The target was an Rrf2 family transcriptional regulator from Spirochaetota, possibly a single domain of it. Its site combined helical and loop surfaces, and the binder was an antibody Fv.

Target sequence: MKMKLSTRTRYGLRMLIALAKKFNQGPYQISEISRLEEISEKYLGQISIILRNNGIIESTRGSQGGFYLTKDPALLNLKDIVEILEGDISLVSCSDINGECNRTSQCVTKDIWEEVNNAIKSTLSKYTLQDIVDLSNTKDGEMFYI

Starting binder: VH: QVQLQQPGTDLVKPGASVKLSCKASGYTITERAMHWVKQRPGQGLEWIGNIIPRLDITNQNEKFKNKATLTVDKSSSTAYMHLSSLTSEDSAVYYCAITPGNEIYWGQGTTLTVSS VL: DIVMTQSQKFMSTSVGDRVSVTCKASQNIYSDLAWYQQKPGQSPKALIYSASTRASGVPDRFTGSGSGTDFTLTISDVQSEDLTEYFCEQTLDDPRTFGGGTKLEIK

Binder residues carry H: (heavy chain) or L: (light chain), numbered sequentially along each; unprefixed residues are the target's. All structures and binding effects described here came from computation, not measurement.

The first design changed H:alanine 33 to threonine and H:arginine 54 to leucine. Its predicted affinity fell sharply, and no reliable complex emerged. H:Ala33 had rested against Asp134 and hydrogen-bonded to it through the backbone, while H:Arg54 had formed a salt bridge with Asp131, which leucine cannot do.

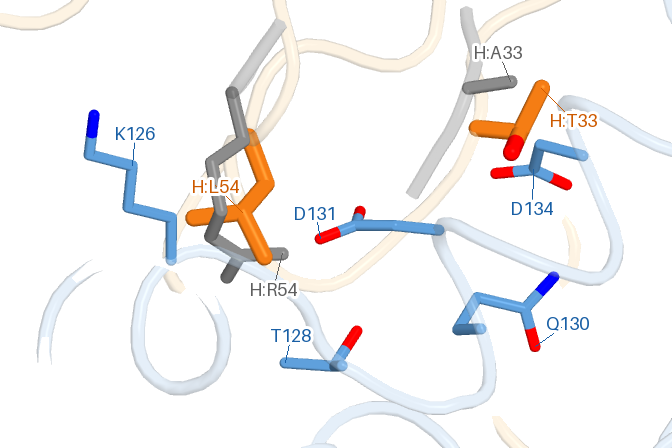
H:Thr33 and H:Leu54 overlaid on the parent pose near Asp131 and Asp134, with old side chains gray, new ones orange and target residues blue. The close-ups each come from a single predicted structure, whose polar contacts are dashed; the text follows the consensus of the predictions, so the two can differ.

With L:serine 31 to proline and L:leucine 92 to phenylalanine, the binder was expected to hold far more loosely. The original residues had only grazed Lys22 and Asn137, respectively, so their contacts did not explain why the model failed to settle.

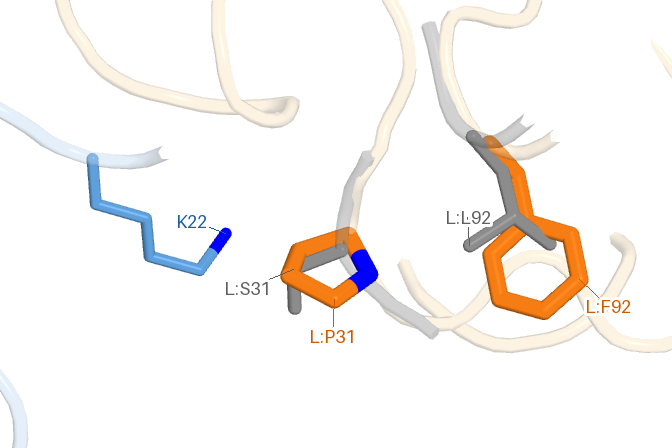
L:Pro31 and L:Phe92, shown with Lys22.

The pairing of H:arginine 54 to alanine and H:leucine 55 to aspartate greatly underperformed the parent sequence in prediction and gave no dependable pose. It removed the bridge to Asp131 and put a charge where leucine had packed against Tyr127 and Leu135, both plausible costs.

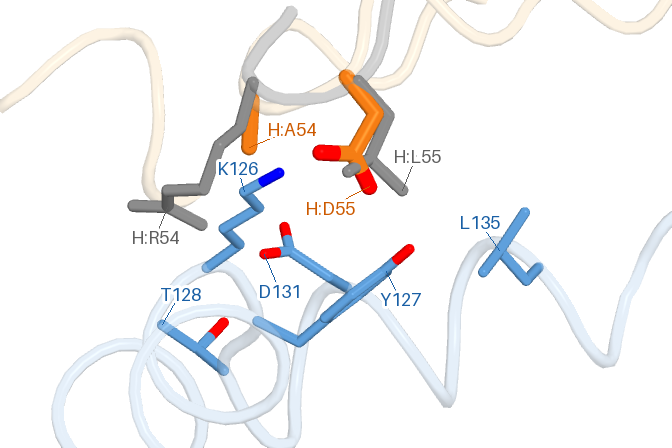
H:Ala54 and H:Asp55 overlaid on the parent pose near Tyr127, Asp131 and Leu135.

Modelled with H:arginine 32 to tyrosine and H:isoleucine 52 to leucine, the antibody seemed a much weaker binder, with no clear placement. Tyrosine could not replace the salt bridge to Asp72, and leucine's different branching may have fitted Asp134 and Leu135 less well.

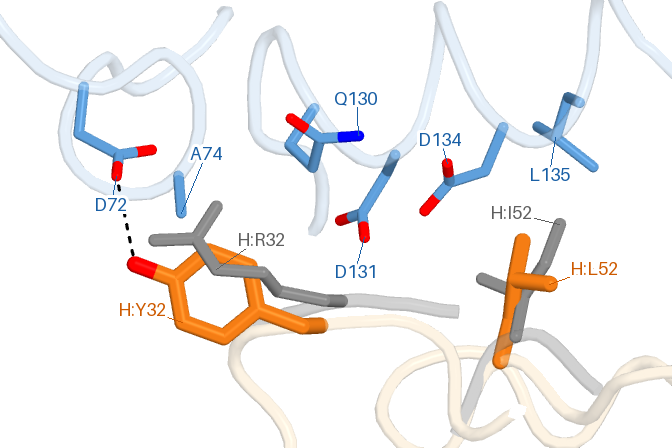
H:Tyr32 and H:Leu52 with Asp72, Asp134 and Leu135.

For H:arginine 32 to glutamine with H:glycine 101 to aspartate, predicted binding became far worse and the pose uncertain. The charge pairing with Asp72 was again forfeited, and an acid replaced a glycine that had just brushed Phe23.

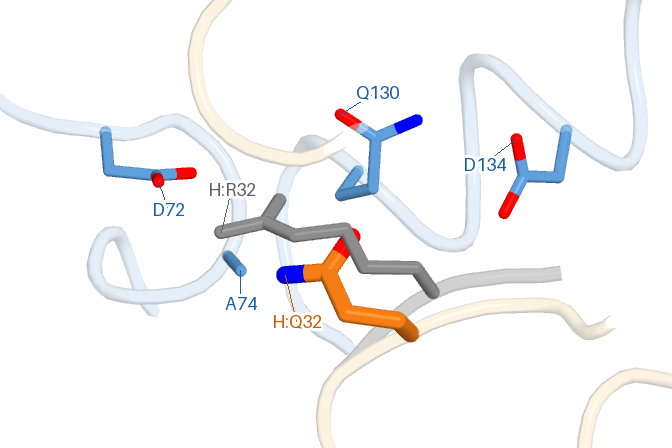
H:Gln32 overlaid on the parent pose near Asp72 and Gln130.

Under H:asparagine 102 to glycine, L:tyrosine 49 to asparagine and L:serine 50 to phenylalanine, computed affinity rose. H:Asn102 had bonded to the Asn24 backbone and packed on Asn24 and Gln25; the glycine instead used its own backbone to bond with Gln25. L:Phe50 traded serine's hydrogen bond to Gln25 for packing on Lys22 and Tyr28, while framework position L:49 still only skimmed Gln25. Aromatic packing may have helped, though no substitution was tested alone. This design became the parent sequence.

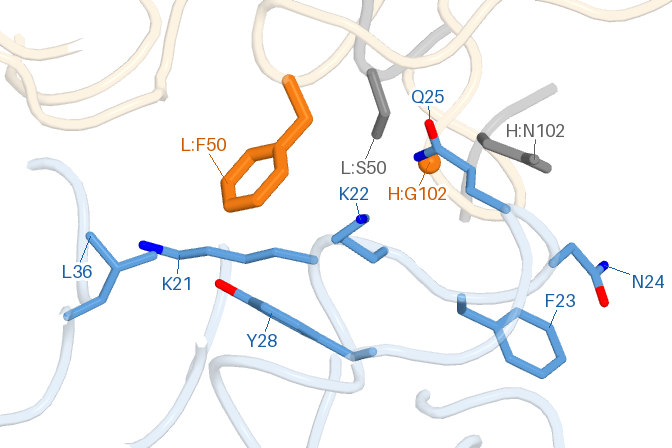
H:Gly102 and L:Phe50 with Lys22, Asn24, Gln25 and Tyr28.

Once H:glutamate 31 to threonine, H:asparagine 59 to serine and L:aspartate 94 to tyrosine were introduced, the binder was predicted to hold more loosely. H:Thr31 kept contact with Ala74 and removed a like charge near Asp72, but the shorter H:Ser59 scarcely reached Thr138. L:Tyr94 bonded to the Asp134 backbone, giving up aspartate's backbone bond with Asn137 and its packing on Asn137 and Thr138. H:Leu55 shifted from Leu135 toward Asp131, where H:Arg54 lost packing. The losses apparently outweighed the gains.

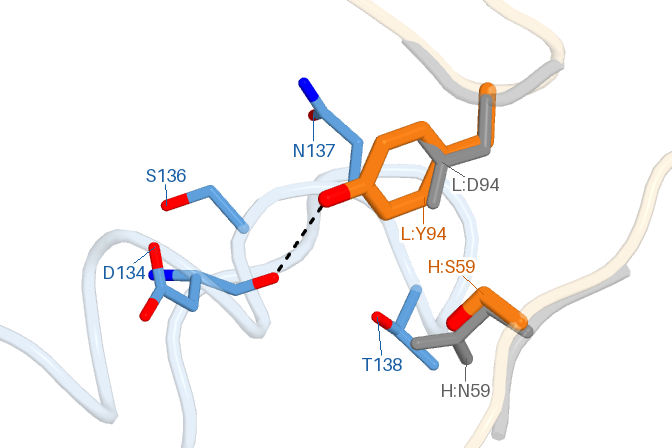
H:Ser59 and L:Tyr94 near Asp134, Asn137 and Thr138.

A design with H:glutamate 31 to aspartate and L:aspartate 93 to glycine outperformed the parent sequence in prediction. The shorter H:Asp31 still packed on Ala74 but no longer held its charge close to Asp72. L:Gly93 kept a faint contact with Asn137 and added one with Glu142. Reduced repulsion at either position could explain the gain, and both substitutions were carried forward.

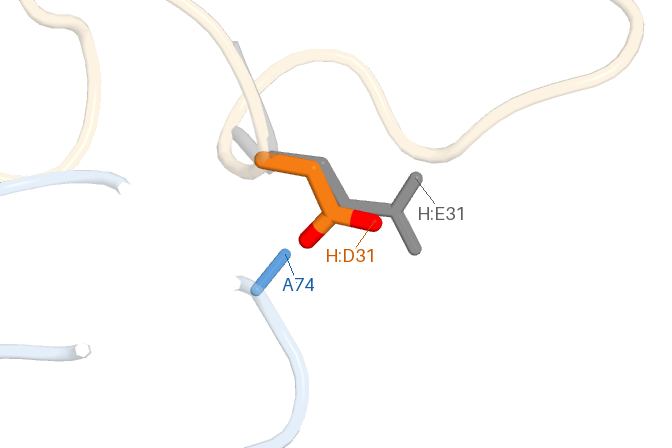
H:Asp31 beside Ala74.

With H:leucine 55 to valine and L:leucine 92 to methionine, the modelled antibody appeared a weaker binder. Valine reached Tyr127 but not Leu135, suggesting that it was too short to span this hydrophobic patch. L:Met92 kept a slight contact with Asn137 and lost one with Glu142. New packing of H:Ile52 on Asp131 evidently did not compensate.

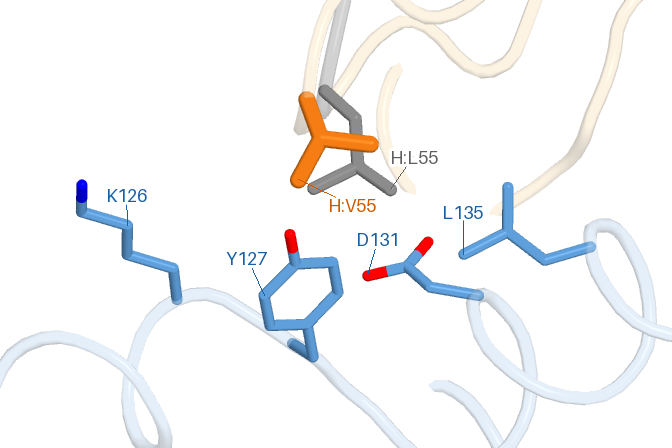
H:Val55 with Tyr127 and Leu135.

When it came to H:alanine 33 to methionine, H:glycine 102 to threonine and L:glycine 93 back to aspartate, expected binding deteriorated greatly, leaving no trustworthy pose. Larger side chains may have crowded Asp134 at H:33, or Phe23 and Gln25 at H:102, and the acid at L:93 returned where glycine had lain near Glu142.

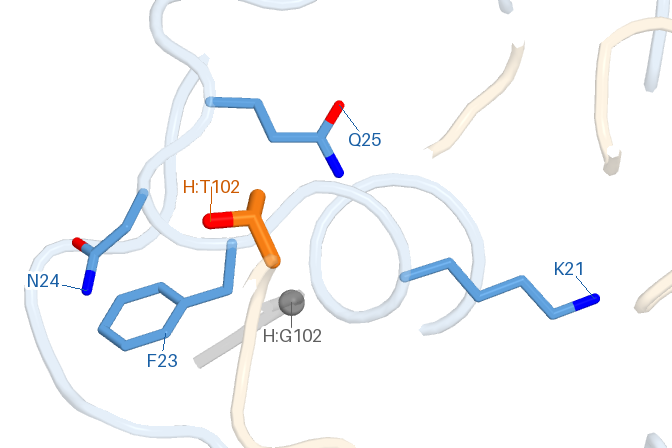
H:Thr102 near Phe23 and Gln25.

Under H:arginine 32 to lysine and L:phenylalanine 50 to lysine, predicted affinity dropped steeply and the complex was unresolved. Lysine preserved the charge at H:32 but perhaps not the geometry for bridging Asp72 while packing on Gln130. At L:50, a positive charge replaced a ring that had lain against Lys21 and Lys22, inviting repulsion.

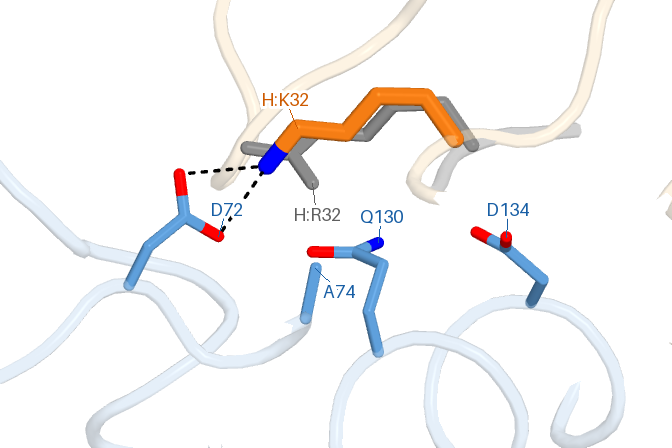
H:Lys32 with Asp72 and Gln130.

Carrying H:isoleucine 52 to tyrosine, H:isoleucine 57 to threonine and L:proline 95 to methionine, the binder was computed to hold much less tightly, without a settled position. H:Ile52 had packed on Asp134 and Leu135, where a ring may not have fitted. H:Ile57 had only grazed Leu135, and L:Pro95 had no persistent contact, although it may have shaped its loop.

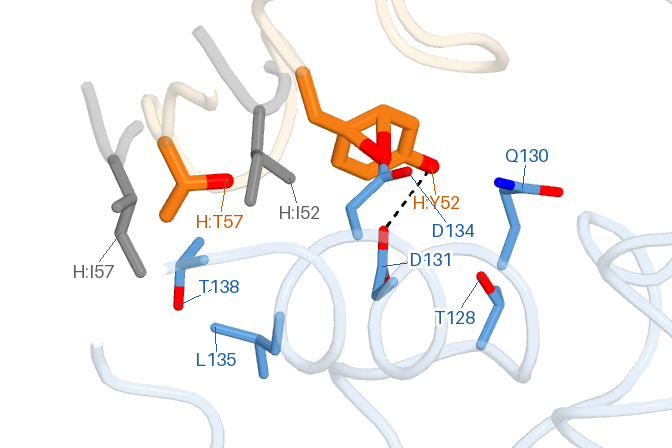
H:Tyr52 and H:Thr57 near Asp134, Leu135 and Thr138.

The combination of H:isoleucine 57 to tyrosine and H:isoleucine 104 to threonine surpassed the parent sequence in predicted binding. The broad ring of H:Tyr57 turned a glancing contact with Leu135 into packing on both Leu135 and Thr138, a plausible source of the gain. Neither residue at H:104 touched the target steadily, but H:Gly101 acquired a backbone hydrogen bond to Gln25, so an indirect effect was possible. Both substitutions were retained.

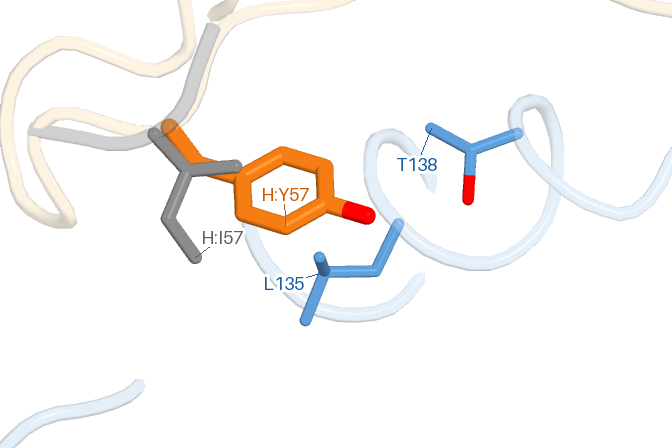
H:Tyr57 with Leu135 and Thr138.

The model with H:alanine 33 to arginine, H:arginine 54 to phenylalanine and L:proline 95 to isoleucine indicated a far weaker binder and offered no credible pose. Arginine might have complemented Asp134, but was perhaps too large for alanine's close approach. Phenylalanine could not bridge to Asp131, and the noncontacting proline was again lost.

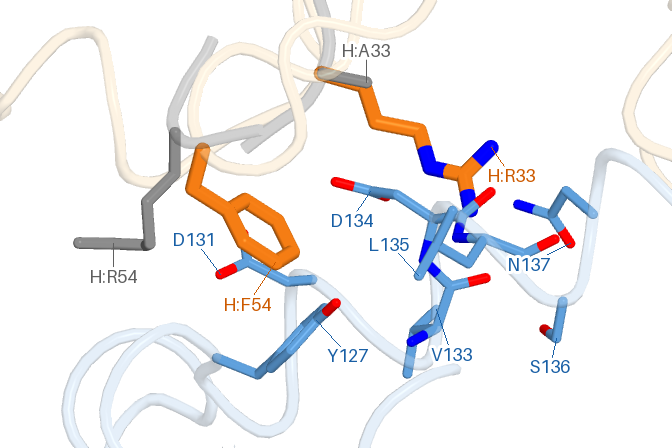
H:Arg33 and H:Phe54 overlaid on the parent pose near Asp131 and Asp134.

For H:leucine 55 to serine with H:glycine 101 to methionine, predicted binding worsened greatly and the antibody could not be placed reliably. Serine offered little surface to Tyr127 and Leu135, while a side chain at H:101 may have obstructed the backbone's approach to Gln25.

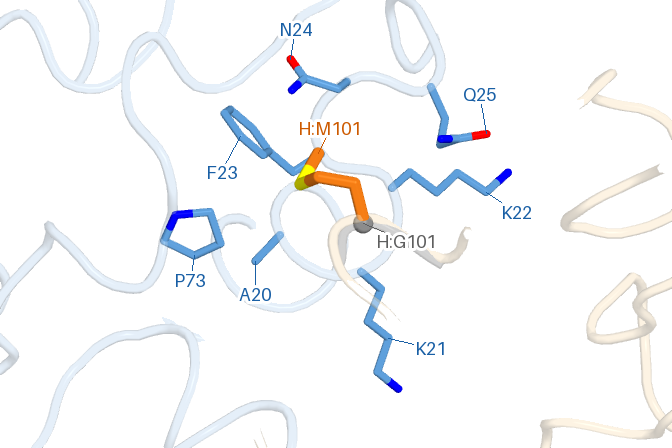
H:Met101 overlaid on the parent pose near Phe23 and Gln25.

Under H:leucine 55 to tyrosine, L:glycine 93 to isoleucine and L:aspartate 94 to glycine, computed affinity declined sharply. H:Tyr55 still packed on Tyr127 and Leu135, and L:Ile93 exchanged a faint contact with Asn137 for packing on Lys139. L:Gly94 kept the backbone bond to Asn137 but lost the packing there, and H:Arg54 no longer packed on Asp131. These changes only partly explained so large a decline.

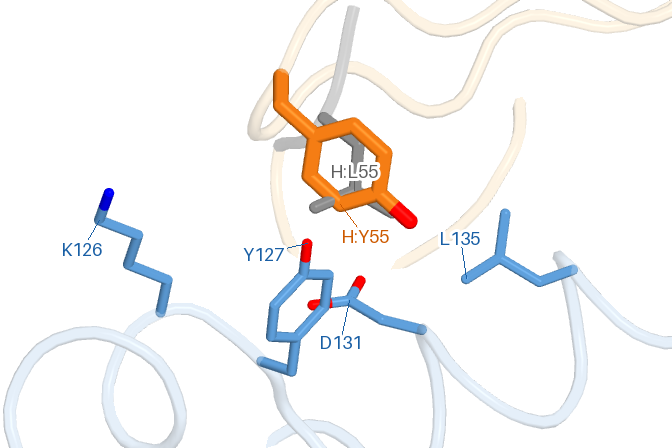
H:Tyr55 with Tyr127, Asp131 and Leu135.

With L:tyrosine 30 to isoleucine and L:aspartate 94 to glutamate, the binder was predicted to hold about as before. Isoleucine packed on Leu36 as tyrosine had, and glutamate preserved the backbone bond and packing with Asn137 while also reaching Thr138. The parent sequence was kept.

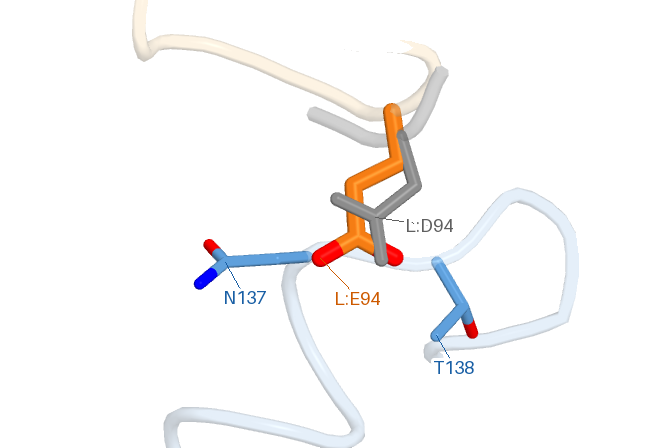
L:Glu94 with Asn137 and Thr138.

The best design overall was therefore the one that introduced H:Tyr57 and H:Thr104, having inherited H:Asp31, H:Gly102, L:Asn49, L:Phe50 and L:Gly93. It was predicted to bind far better than the starting antibody, with a well-defined interface in which L:Asn49 hydrogen-bonded to Gln25 and L:Phe50 packed on Lys22 and Gln25.

Final binder: VH: QVQLQQPGTDLVKPGASVKLSCKASGYTITDRAMHWVKQRPGQGLEWIGNIIPRLDYTNQNEKFKNKATLTVDKSSSTAYMHLSSLTSEDSAVYYCAITPGGETYWGQGTTLTVSS VL: DIVMTQSQKFMSTSVGDRVSVTCKASQNIYSDLAWYQQKPGQSPKALINFASTRASGVPDRFTGSGSGTDFTLTISDVQSEDLTEYFCEQTLGDPRTFGGGTKLEIK

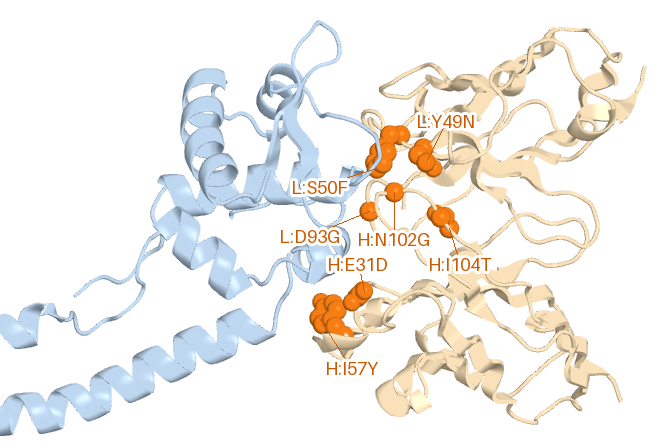
The whole final complex, with the target pale blue, the binder pale orange and side chains that differ from the start as orange spheres.

Because substitutions always came in groups, individual preferences remained inferences. The predictions favored arginines at H:32 and H:54 to pair with Asp72 and Asp131, and a small alanine at H:33 against Asp134. Around Tyr127, Leu135 and Thr138, they favored isoleucine at H:52, leucine at H:55, tyrosine at H:57 and asparagine at H:59. Near Lys22 and Gln25, they favored an aromatic ring at L:50, a hydrogen-bonding side chain at L:49 and glycines at H:101 and H:102. Either acid served at L:94, whose backbone engaged Asn137, and either tyrosine or isoleucine at L:30 covered Leu36. The models argued against replacing the arginines, enlarging the small residues, shortening H:Leu55, or bringing like charges near Asp72, Glu142 or Lys21 and Lys22.